# Minibinder variants against a bacterial sigma-70 region 2 protein

The target is a bacterial RNA polymerase sigma-70 region 2 domain-containing protein.

Target sequence: MVRALTKQQSAVAAAVAAVTRSSYGRLLALLAAPSRDIASAEDALADAFERALIHWQADGIPRNPEAWILTVARNRQRDQQRSAGHRLTDPLDGIDWAADEPELAAVPDRRLELMLVCAHPAIDPAVRTPLMLQTVLGVDSATIAKAFAVTPAAMAQRLVRAKRRIRAAGIPFVVPAGRISPSACPLCWRPCTARTRSTGTPTPTRRLPRRCPRRPCTWR

Starting binder sequence: MTLKELLERLKSYEEIMIFLEGLKEKLETGESDEEFIERMKSKGIDESLPRGFLEIMREEAKDQ

The predicted pose of the binder on its target:
């Protein structure tokens, strides 16, 4: 059964497509970094896009569509993390928050961190480029499969396995302090088996402004 | 050349993103390798980056 789209439905579909085209990898990186779980972040983002197709028809396209998507996706992630101990605020606060959130350009861009995760040594070398194309760039798996001359089913299985490996290994979404430095290794992504867990996030020190290891590529 | 080694040759985050968005367009439109390399050069990207990335893709395709 085929249905003709109204002018409003077409405008909403175009707006969702524009966000996907312009912002998919940026949104995904922001969602995946805290959880280290790319697949769960993809699910949350897909849910947010689906909700946009419904809610924007009724309420109009928000002033900051990307921020709306990010807020809804983050709320979905919180629902997925139903572990004890989470103090739940009013679920509707996220929707109000999305309407007033700043543009995505004001939010940190974590795509470099996602890119370094995709290139991590624990990932099968044959899957690293395909994974980066899918997650950082938002290229669909059929297009990737065609580019690598494999079946879509084989590519899909390999991408799923790689994302499962990233989550299971707890690969952190980290990058050296500041922008990429010519003198620093931008790919110092190996988990620190000794102390990474003890300092989850960088903390200020009395002498050093940031917690950057002095030997980034071989730090352990 | 590995993907890690190629990424280490990038000068800035902005250069990385110009290249990656260019690659996405190549894959989605079917742009030829030569056209892609020339387009990247016109954006200030050293041609060794698109050439190296295309070689990695060929190597990975052989291993599939």
């Amino acid at each position: 059964m085929v249905r003709a789209l109204t002018k409003q439905q077409s405008a909403v579909a175009a707006a969702v497509a524009a966000v996907t085209r312009s912002s998919y990898g940026r949104l995904l990186a922001l969602l995946a970094a805290p959880s280290r779980d790319i697949a769960s972040a993809e699910d949350a983002l897909a849910d947010a896009f689906e909700r946009a197709l419904i809610h924007w028809q009724a309420d109009g396209i928000p002033r900051n569509p990307e921020a709306w998507i990010l807020t809804v996706a983050r709320n979905r992630q919180r629902d997925q993390q139903r572990s004890a101990g989470h103090r739940l605020t009013d679920p509707l606060d996220g929707i109000d928050w999305a309407a007033d959130e700043p543009e995505l350009a004001a939010v940190p861009d974590r795509r470099l961190e996602l890119m370094l995760v995709c290139a991590h040594p624990a990932i099968d070398p044959a899957v690293r480029t395909p994974l980066m194309l899918q997650t950082v760039l938002g290229v669909d798996s059929a297009t990737i499969a065609k580019a690598f001359a494999v079946t879509p089913a084989a590519m899909a299985q390999r991408l799923v396995r790689a994302k499962r490996r990233i989550r299971a290994a707890g690969i952190p979404f980290v990058v050296p302090a500041g922008r990429i430095s010519p003198s620093a290794c931008p790919l110092c992504w190996r988990p620190c088996t000794a102390r990474t867990r003890s300092t989850g996030t960088p903390t200020p020190t009395r002498r050093l402004p940031r917690r950057c290891p002095r030997r980034p590529c071989t730090w352990r | 050349m590995t993907l890690k080694e190629l990424l280490e040759r990038l000068k800035s985050y902005e250069e990385i993103m110009i290249f990656l968005e260019g690659l996405k367009e190549k894959l989605e439109t079917g742009e030829s390798d030569e056209e892609f390399i020339e387009r990247m050069k016109s954006k200030g990207i050293d041609e060794s980056l698109p050439r190296g990335f295309l070689e990695i893709m060929r190597e990975e395709a052989k291993d599939q």

All structures and binding outcomes here come from computation rather than experiment.

## Trial 1: I16L

In our computational screen, I16L is predicted to strengthen binding over the starting design. On binder helix 2, I16 rests against target M115 and I180, while L16 keeps only M115. The binder shifts, adding contacts from its L3, F53 and E60 to target A119, M132 and the T129 backbone, respectively. Leucine's different branching may let the whole binder seat better. This variant becomes the current lead.

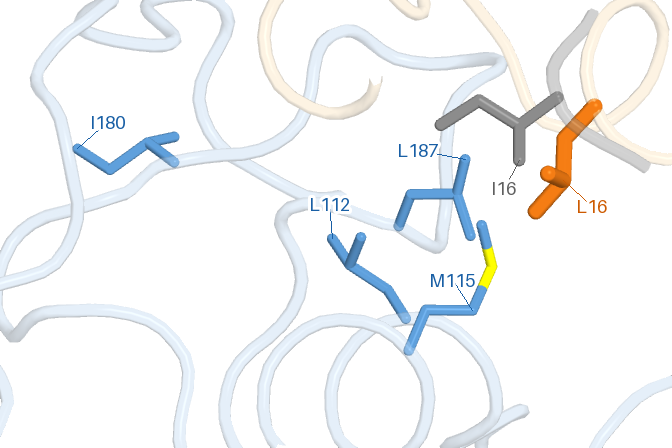
I16L near target L112, M115, I180 and L187, with the old side chain gray, the new one orange and target residues blue. Only one of the repeated predictions is pictured each time, with dashes for its possible hydrogen bonds; the text goes by what most predictions agree on, which may be fewer bonds.

## Trial 2: L7I/E8F

L7I/E8F on this target: a probable improvement. On binder helix 1, position 7 keeps target M115 but gives up L116. E8 has no stable partner, whereas F8 lies against target L116 and R179. Binder Y13 also gains target W189. An aromatic ring plausibly covers this surface better than glutamate, though neither mutation is tested alone. Both are carried forward.

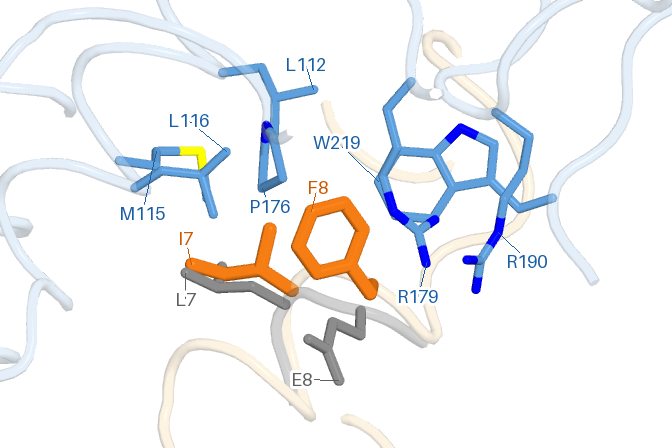
L7I/E8F with target residues including M115, L116 and R179.

## Trial 3: I7F/L16I

With I7F/L16I in place, the target is predicted to be engaged far worse than by the current lead. Binder position 7 trades target M115 for M132, and position 16 loses target W189. The binder moves, separating its F8 from target L116 and its Y13 from target W189. The bulkier F7 may disturb the fit, while L16I undoes a favorable change. Neither is kept.

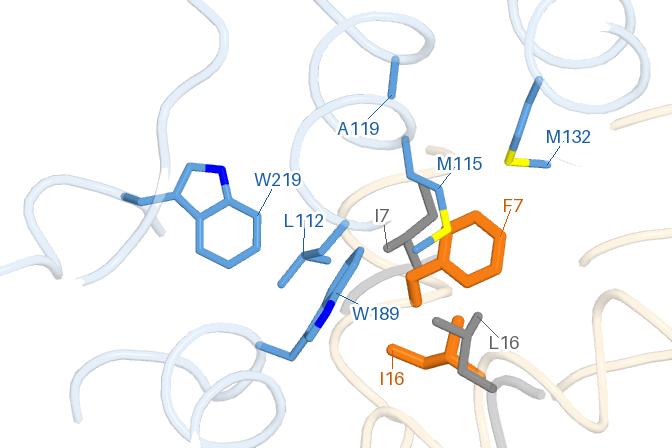
I7F/L16I with target residues including M115, M132 and W189.

## Trial 4: Y13V

Once Y13V is introduced, the binder is expected to hold the target much more loosely. Y13, on binder helix 2, hydrogen-bonds to target D109 and R111 and lies against P186 and W189. Valine makes no lasting contact, probably because it has neither the ring's reach nor the hydroxyl. The current lead retains Y13.

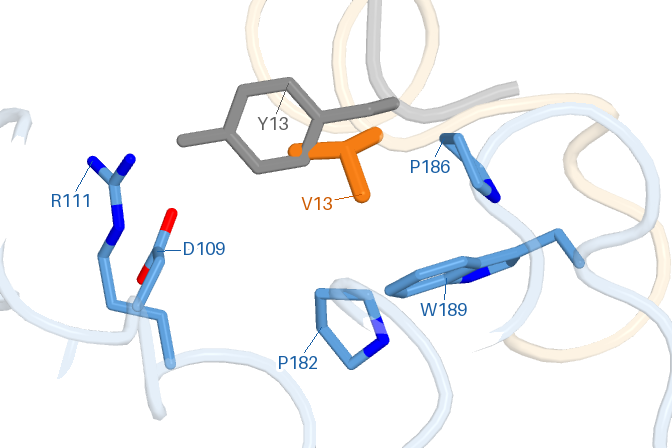
Y13V beside target D109, R111, P182, P186 and W189.

## Trial 5: L10F/M57Q/D63N

Our screen predicts that L10F/M57Q/D63N strengthens binding greatly. On binder helix 4, Q57 preserves methionine's contact with target F148 and adds a hydrogen bond to the target A147 backbone, a role that suits an amide. In the binder loop, L10 only grazes target W219, whereas F10 bonds through its own backbone to target W189. Binder position 63 still just brushes target A126. The new bonds may explain the gain, but no mutation can be credited alone. All three join the current lead.

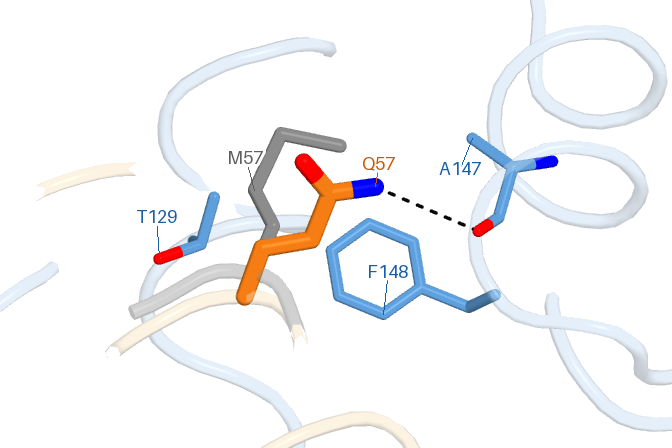
M57Q beside target T129, A147 and F148.

## Trial 6: L16R/N63W

L16R/N63W on this target: a probable impairment. Binder R16 keeps target M115 but exchanges W189 for L112, and binder F8 loses target R179. W63 makes fuller contact with target A126 than asparagine does. Placing a charge among nonpolar side chains at position 16 may cost more than that extra packing returns. Both mutations are dropped.

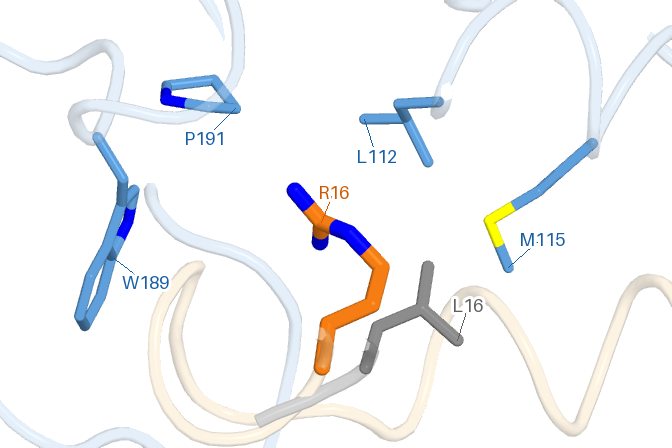
L16R among target L112, M115, W189 and P191.

## Trial 7: K24E

With K24E in place, modelled engagement is far poorer than for the current lead. K24, on binder helix 2, leans on target L137 and hydrogen-bonds to its backbone. Glutamate touches target L137 and V139 but cannot donate that bond, a likely reason for the drop. Binder Q57 also loses its bond to target A147. K24 stays.

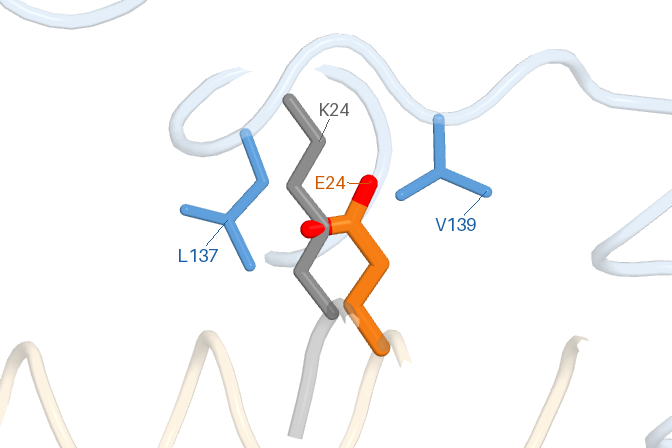
K24E beside target L137 and V139.

## Trial 8: F8L/E14D

Once F8L/E14D is introduced, the binder is predicted to bind much more loosely. Binder F8 spans target L116, R179, W189 and W219, while leucine reaches only L116 and P176. Position 14, on binder helix 2, has no stable contact in either form. Binder Y13 also swaps its bonds to target D109 and R111 for one to the D109 backbone. Lost aromatic packing is a plausible cause, although E14D may contribute. Neither is kept.

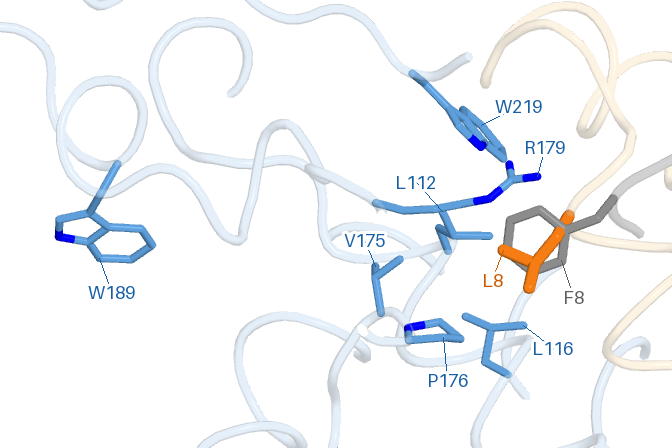
F8L with target residues including L116, P176, R179, W189 and W219.

## Trial 9: F8I/F10D/A61I

In our screen, F8I/F10D/A61I is predicted to weaken binding. Binder I8 meets target P182 in place of the ring's partners, and D10 lacks the backbone bond to target W189. On binder helix 4, I61 touches target F148 as alanine does. The pose changes, and binder L3 leaves target A119, R128 and M132. The damage therefore seems to center on helix 1 and the adjoining loop. The current lead stands.

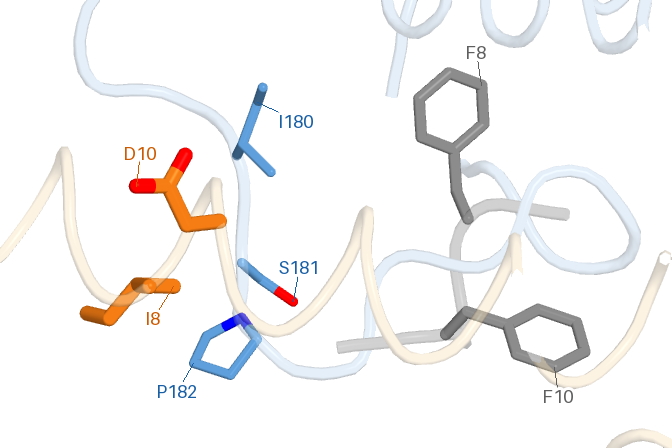
F8I/F10D near target I180, S181 and P182, with the old binder laid onto the new pose.

## Trial 10: L16Y/I56Q

L16Y/I56Q on this target: a large predicted impairment. Binder Y16 keeps target M115, leaves W189, reaches M132 and L187, and hydrogen-bonds to T129. On binder helix 4, Q56 loses isoleucine's faint contact with target T129. The binder repositions, and its F8 comes away from target L116 and R179. Tyrosine may be too large to fit without displacing other contacts. Neither mutation is carried forward.

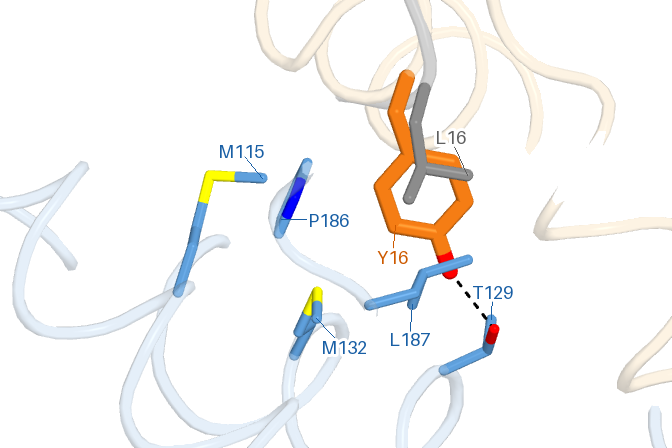
L16Y near target M115, T129, M132, P186 and L187, with the old binder superimposed on the new pose.

## Trial 11: L3A/L27H

With L3A/L27H in place, computed engagement falls far below that of the current lead. In the lead, L3 on binder helix 1 nestles against target A119, R128 and M132, and L27 on helix 2 meets target L133. The variant cannot be placed reliably, so its contacts are unknown. Shortening one leucine and making the other polar may remove needed hydrophobic packing. Both leucines stay.

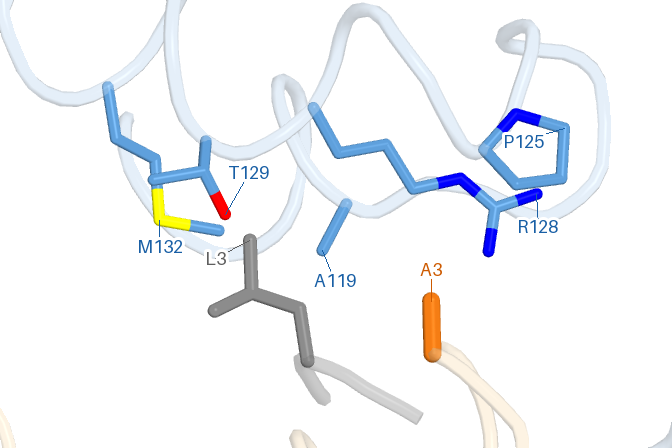
L3A with target A119, P125, R128, T129 and M132.

## Trial 12: K4R/M17F/E60K

Once K4R/M17F/E60K is introduced, binding is expected to be far looser. Binder position 4 remains marginal, and F17 on helix 2 trades target M115 for R111 and L137. On binder helix 4, E60 hydrogen-bonds to the side chain and backbone of target T129. Lysine loses those bonds and the contact with target F148, while binder Q57 switches from target A147 and F148 to T129. Removing a hydrogen-bond acceptor at position 60 is a plausible cause, though not isolated. None is kept.

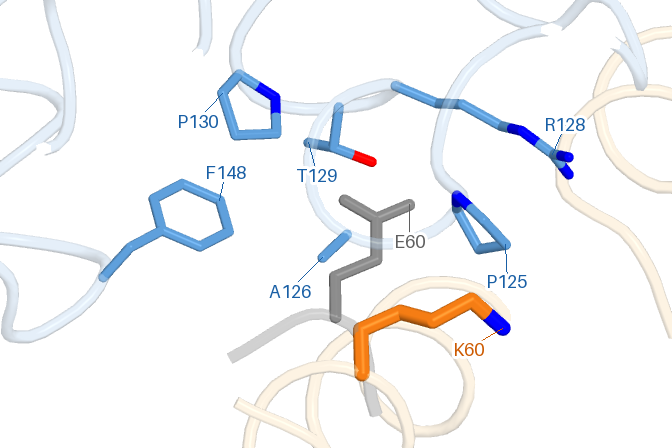
E60K with target residues including P125, A126, T129 and F148.

## Trial 13: F8I/E60Q

Our screen predicts that F8I/E60Q weakens binding sharply. Of the ring's partners, binder I8 retains only target W219. Q60 still bonds to the target T129 side chain, but its bond to the target backbone moves from T129 to P125. Binder Q57 also loses its bond to target A147. Reduced packing and rearranged hydrogen bonds could both contribute. The current lead is unchanged.

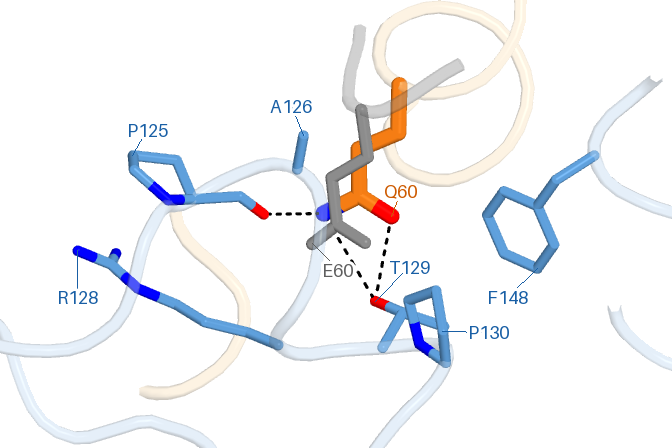
E60Q with target residues including P125, A126, T129 and F148.

## Trial 14: K4T/L27K/Q64K

K4T/L27K/Q64K on this target: probably a severe impairment. In the current lead, K4 only skims target L116 and A119, and L27 meets target L133. The binder's terminal Q64 touches target V150 and hydrogen-bonds to R158 and the A126 backbone. The variant has no trustworthy pose to explain the result, but lysine may be unwelcome beside either a leucine or a positively charged arginine. All three mutations are dropped.

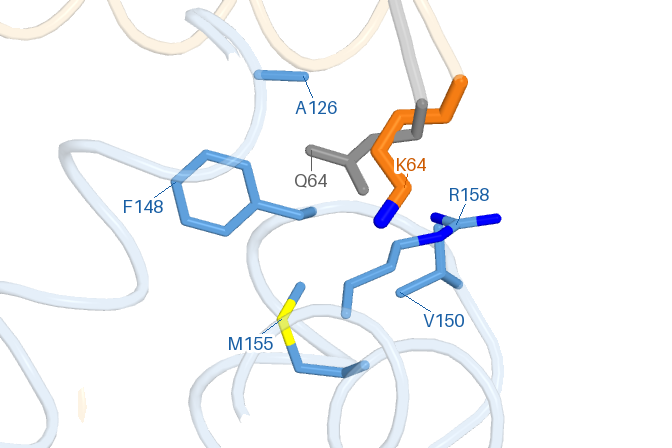
Q64K near target A126, F148, V150, M155 and R158, with the variant laid onto the earlier design's pose.

## Trial 15: K24V

With K24V in place, predicted engagement is much worse than for the current lead. Like glutamate, valine touches target L137 and V139 without bonding to the L137 backbone, and binder Q57 again loses its bond to target A147. Since acidic and nonpolar replacements fare alike, the missing lysine amine is a likelier explanation than added negative charge. K24 is retained.

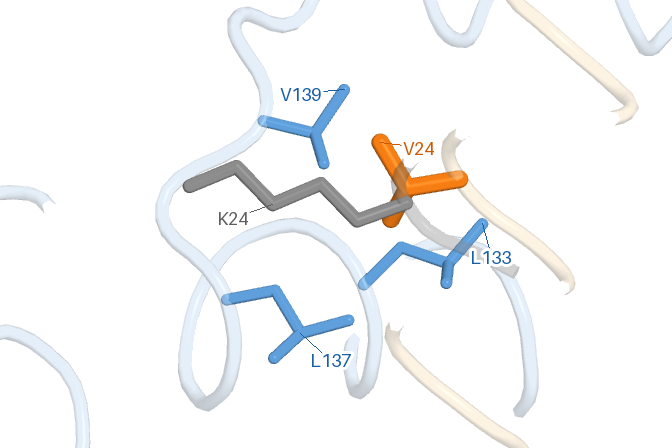
K24V beside target L133, L137 and V139.

## Trial 16: F10L/L20G/A61M

Once F10L/L20G/A61M is introduced, the binder is expected to bind about as well as before. Binder L10 keeps the backbone bond to target W189 and adds M115. On binder helix 2, G20 loses target M115 and scarcely reaches L137, while M61 on helix 4 stays on target F148. The pose shifts, and binder Y13 exchanges its bonds to target D109 and R111 for a D109 backbone bond and packing against R111. Gains may offset losses. The current lead stays.

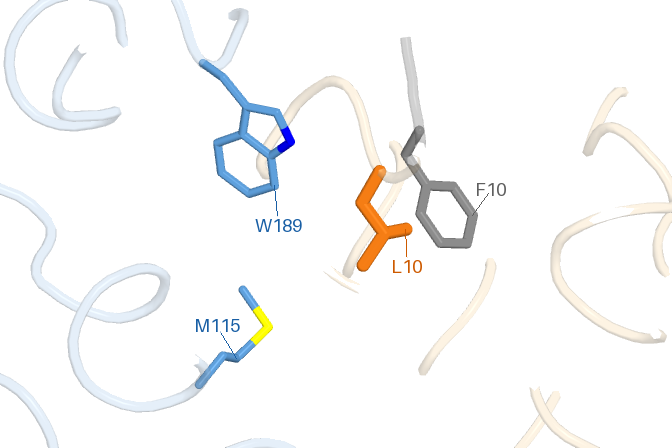
F10L beside target M115 and W189.

## Trial 17: L20Y/K24F

In our screen, L20Y/K24F is predicted to weaken binding greatly. In the current lead, L20 sits against target M115 and L137, and K24 bonds to the target L137 backbone. No reliable placement emerges for the variant. Phenylalanine cannot supply lysine's bond, and two rings a helical turn apart may crowd the site. Other K24 replacements are costly alone, so the effect of L20Y is unresolved. Neither is kept.

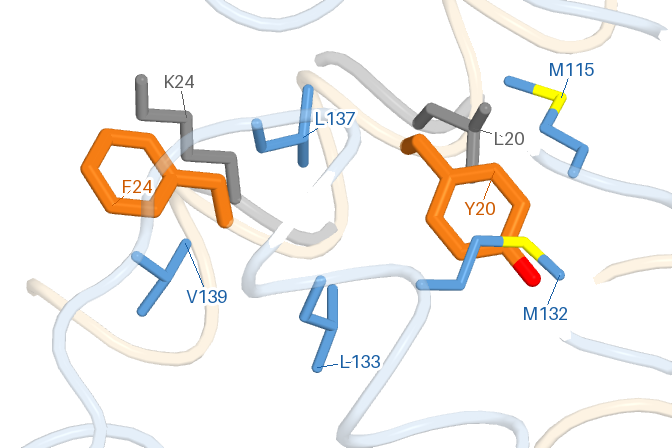
L20Y/K24F with target M115, M132, L133, L137 and V139.

## Overall best: L7I/E8F/L10F/I16L/M57Q/D63N

The best design comes from trial 5 and includes the mutations of trials 1 and 2. It is predicted to bind far better than the start, with a confidently modelled interface.

Final binder sequence: MTLKELIFRFKSYEELMIFLEGLKEKLETGESDEEFIERMKSKGIDESLPRGFLEIQREEAKNQ

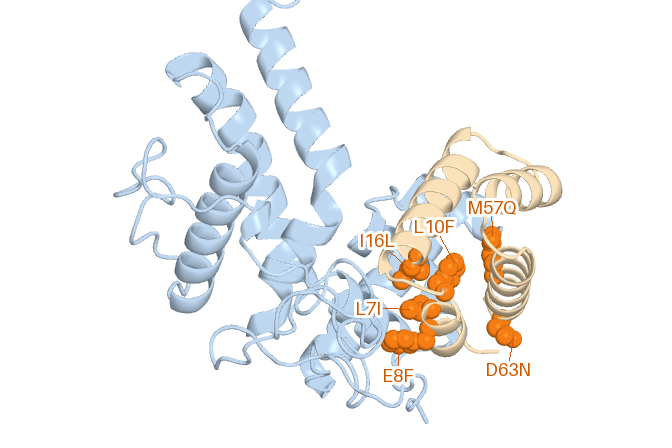
The whole final complex, with the target pale blue, the binder pale orange and side chains that differ from the start as orange spheres.

## What this target wants from a binder

On binder helix 1, the predictions favor phenylalanine at position 8, covering target L116, R179, W189 and W219. Every variant with leucine or isoleucine there fares worse, though each carries other mutations. L3 supplies further nonpolar packing.

On helix 2, single mutations give the clearest evidence. They favor tyrosine over valine at 13, reaching target D109, R111 and W189; leucine over isoleucine at 16, against target M115; and lysine over glutamate or valine at 24, bonding to the target L137 backbone. Binder L23 and L27 cover target L133.

Along helix 4 and the terminus, the predictions favor polar side chains that also bond to the target backbone: Q57 at target A147, E60 at target T129, and Q64 at target A126, with a further bond to R158. These preferences rest on combined mutations. Binder positions 10, 20 and 61 appear more tolerant, at least when changed together.

The predictions argue against replacing Y13 or K24 as tried here. More tentatively, they discourage shrinking binder positions 3 or 8, adding bulk at 7 or 16, placing charged or polar groups at 16 or 27, and putting lysine at 60 or 64.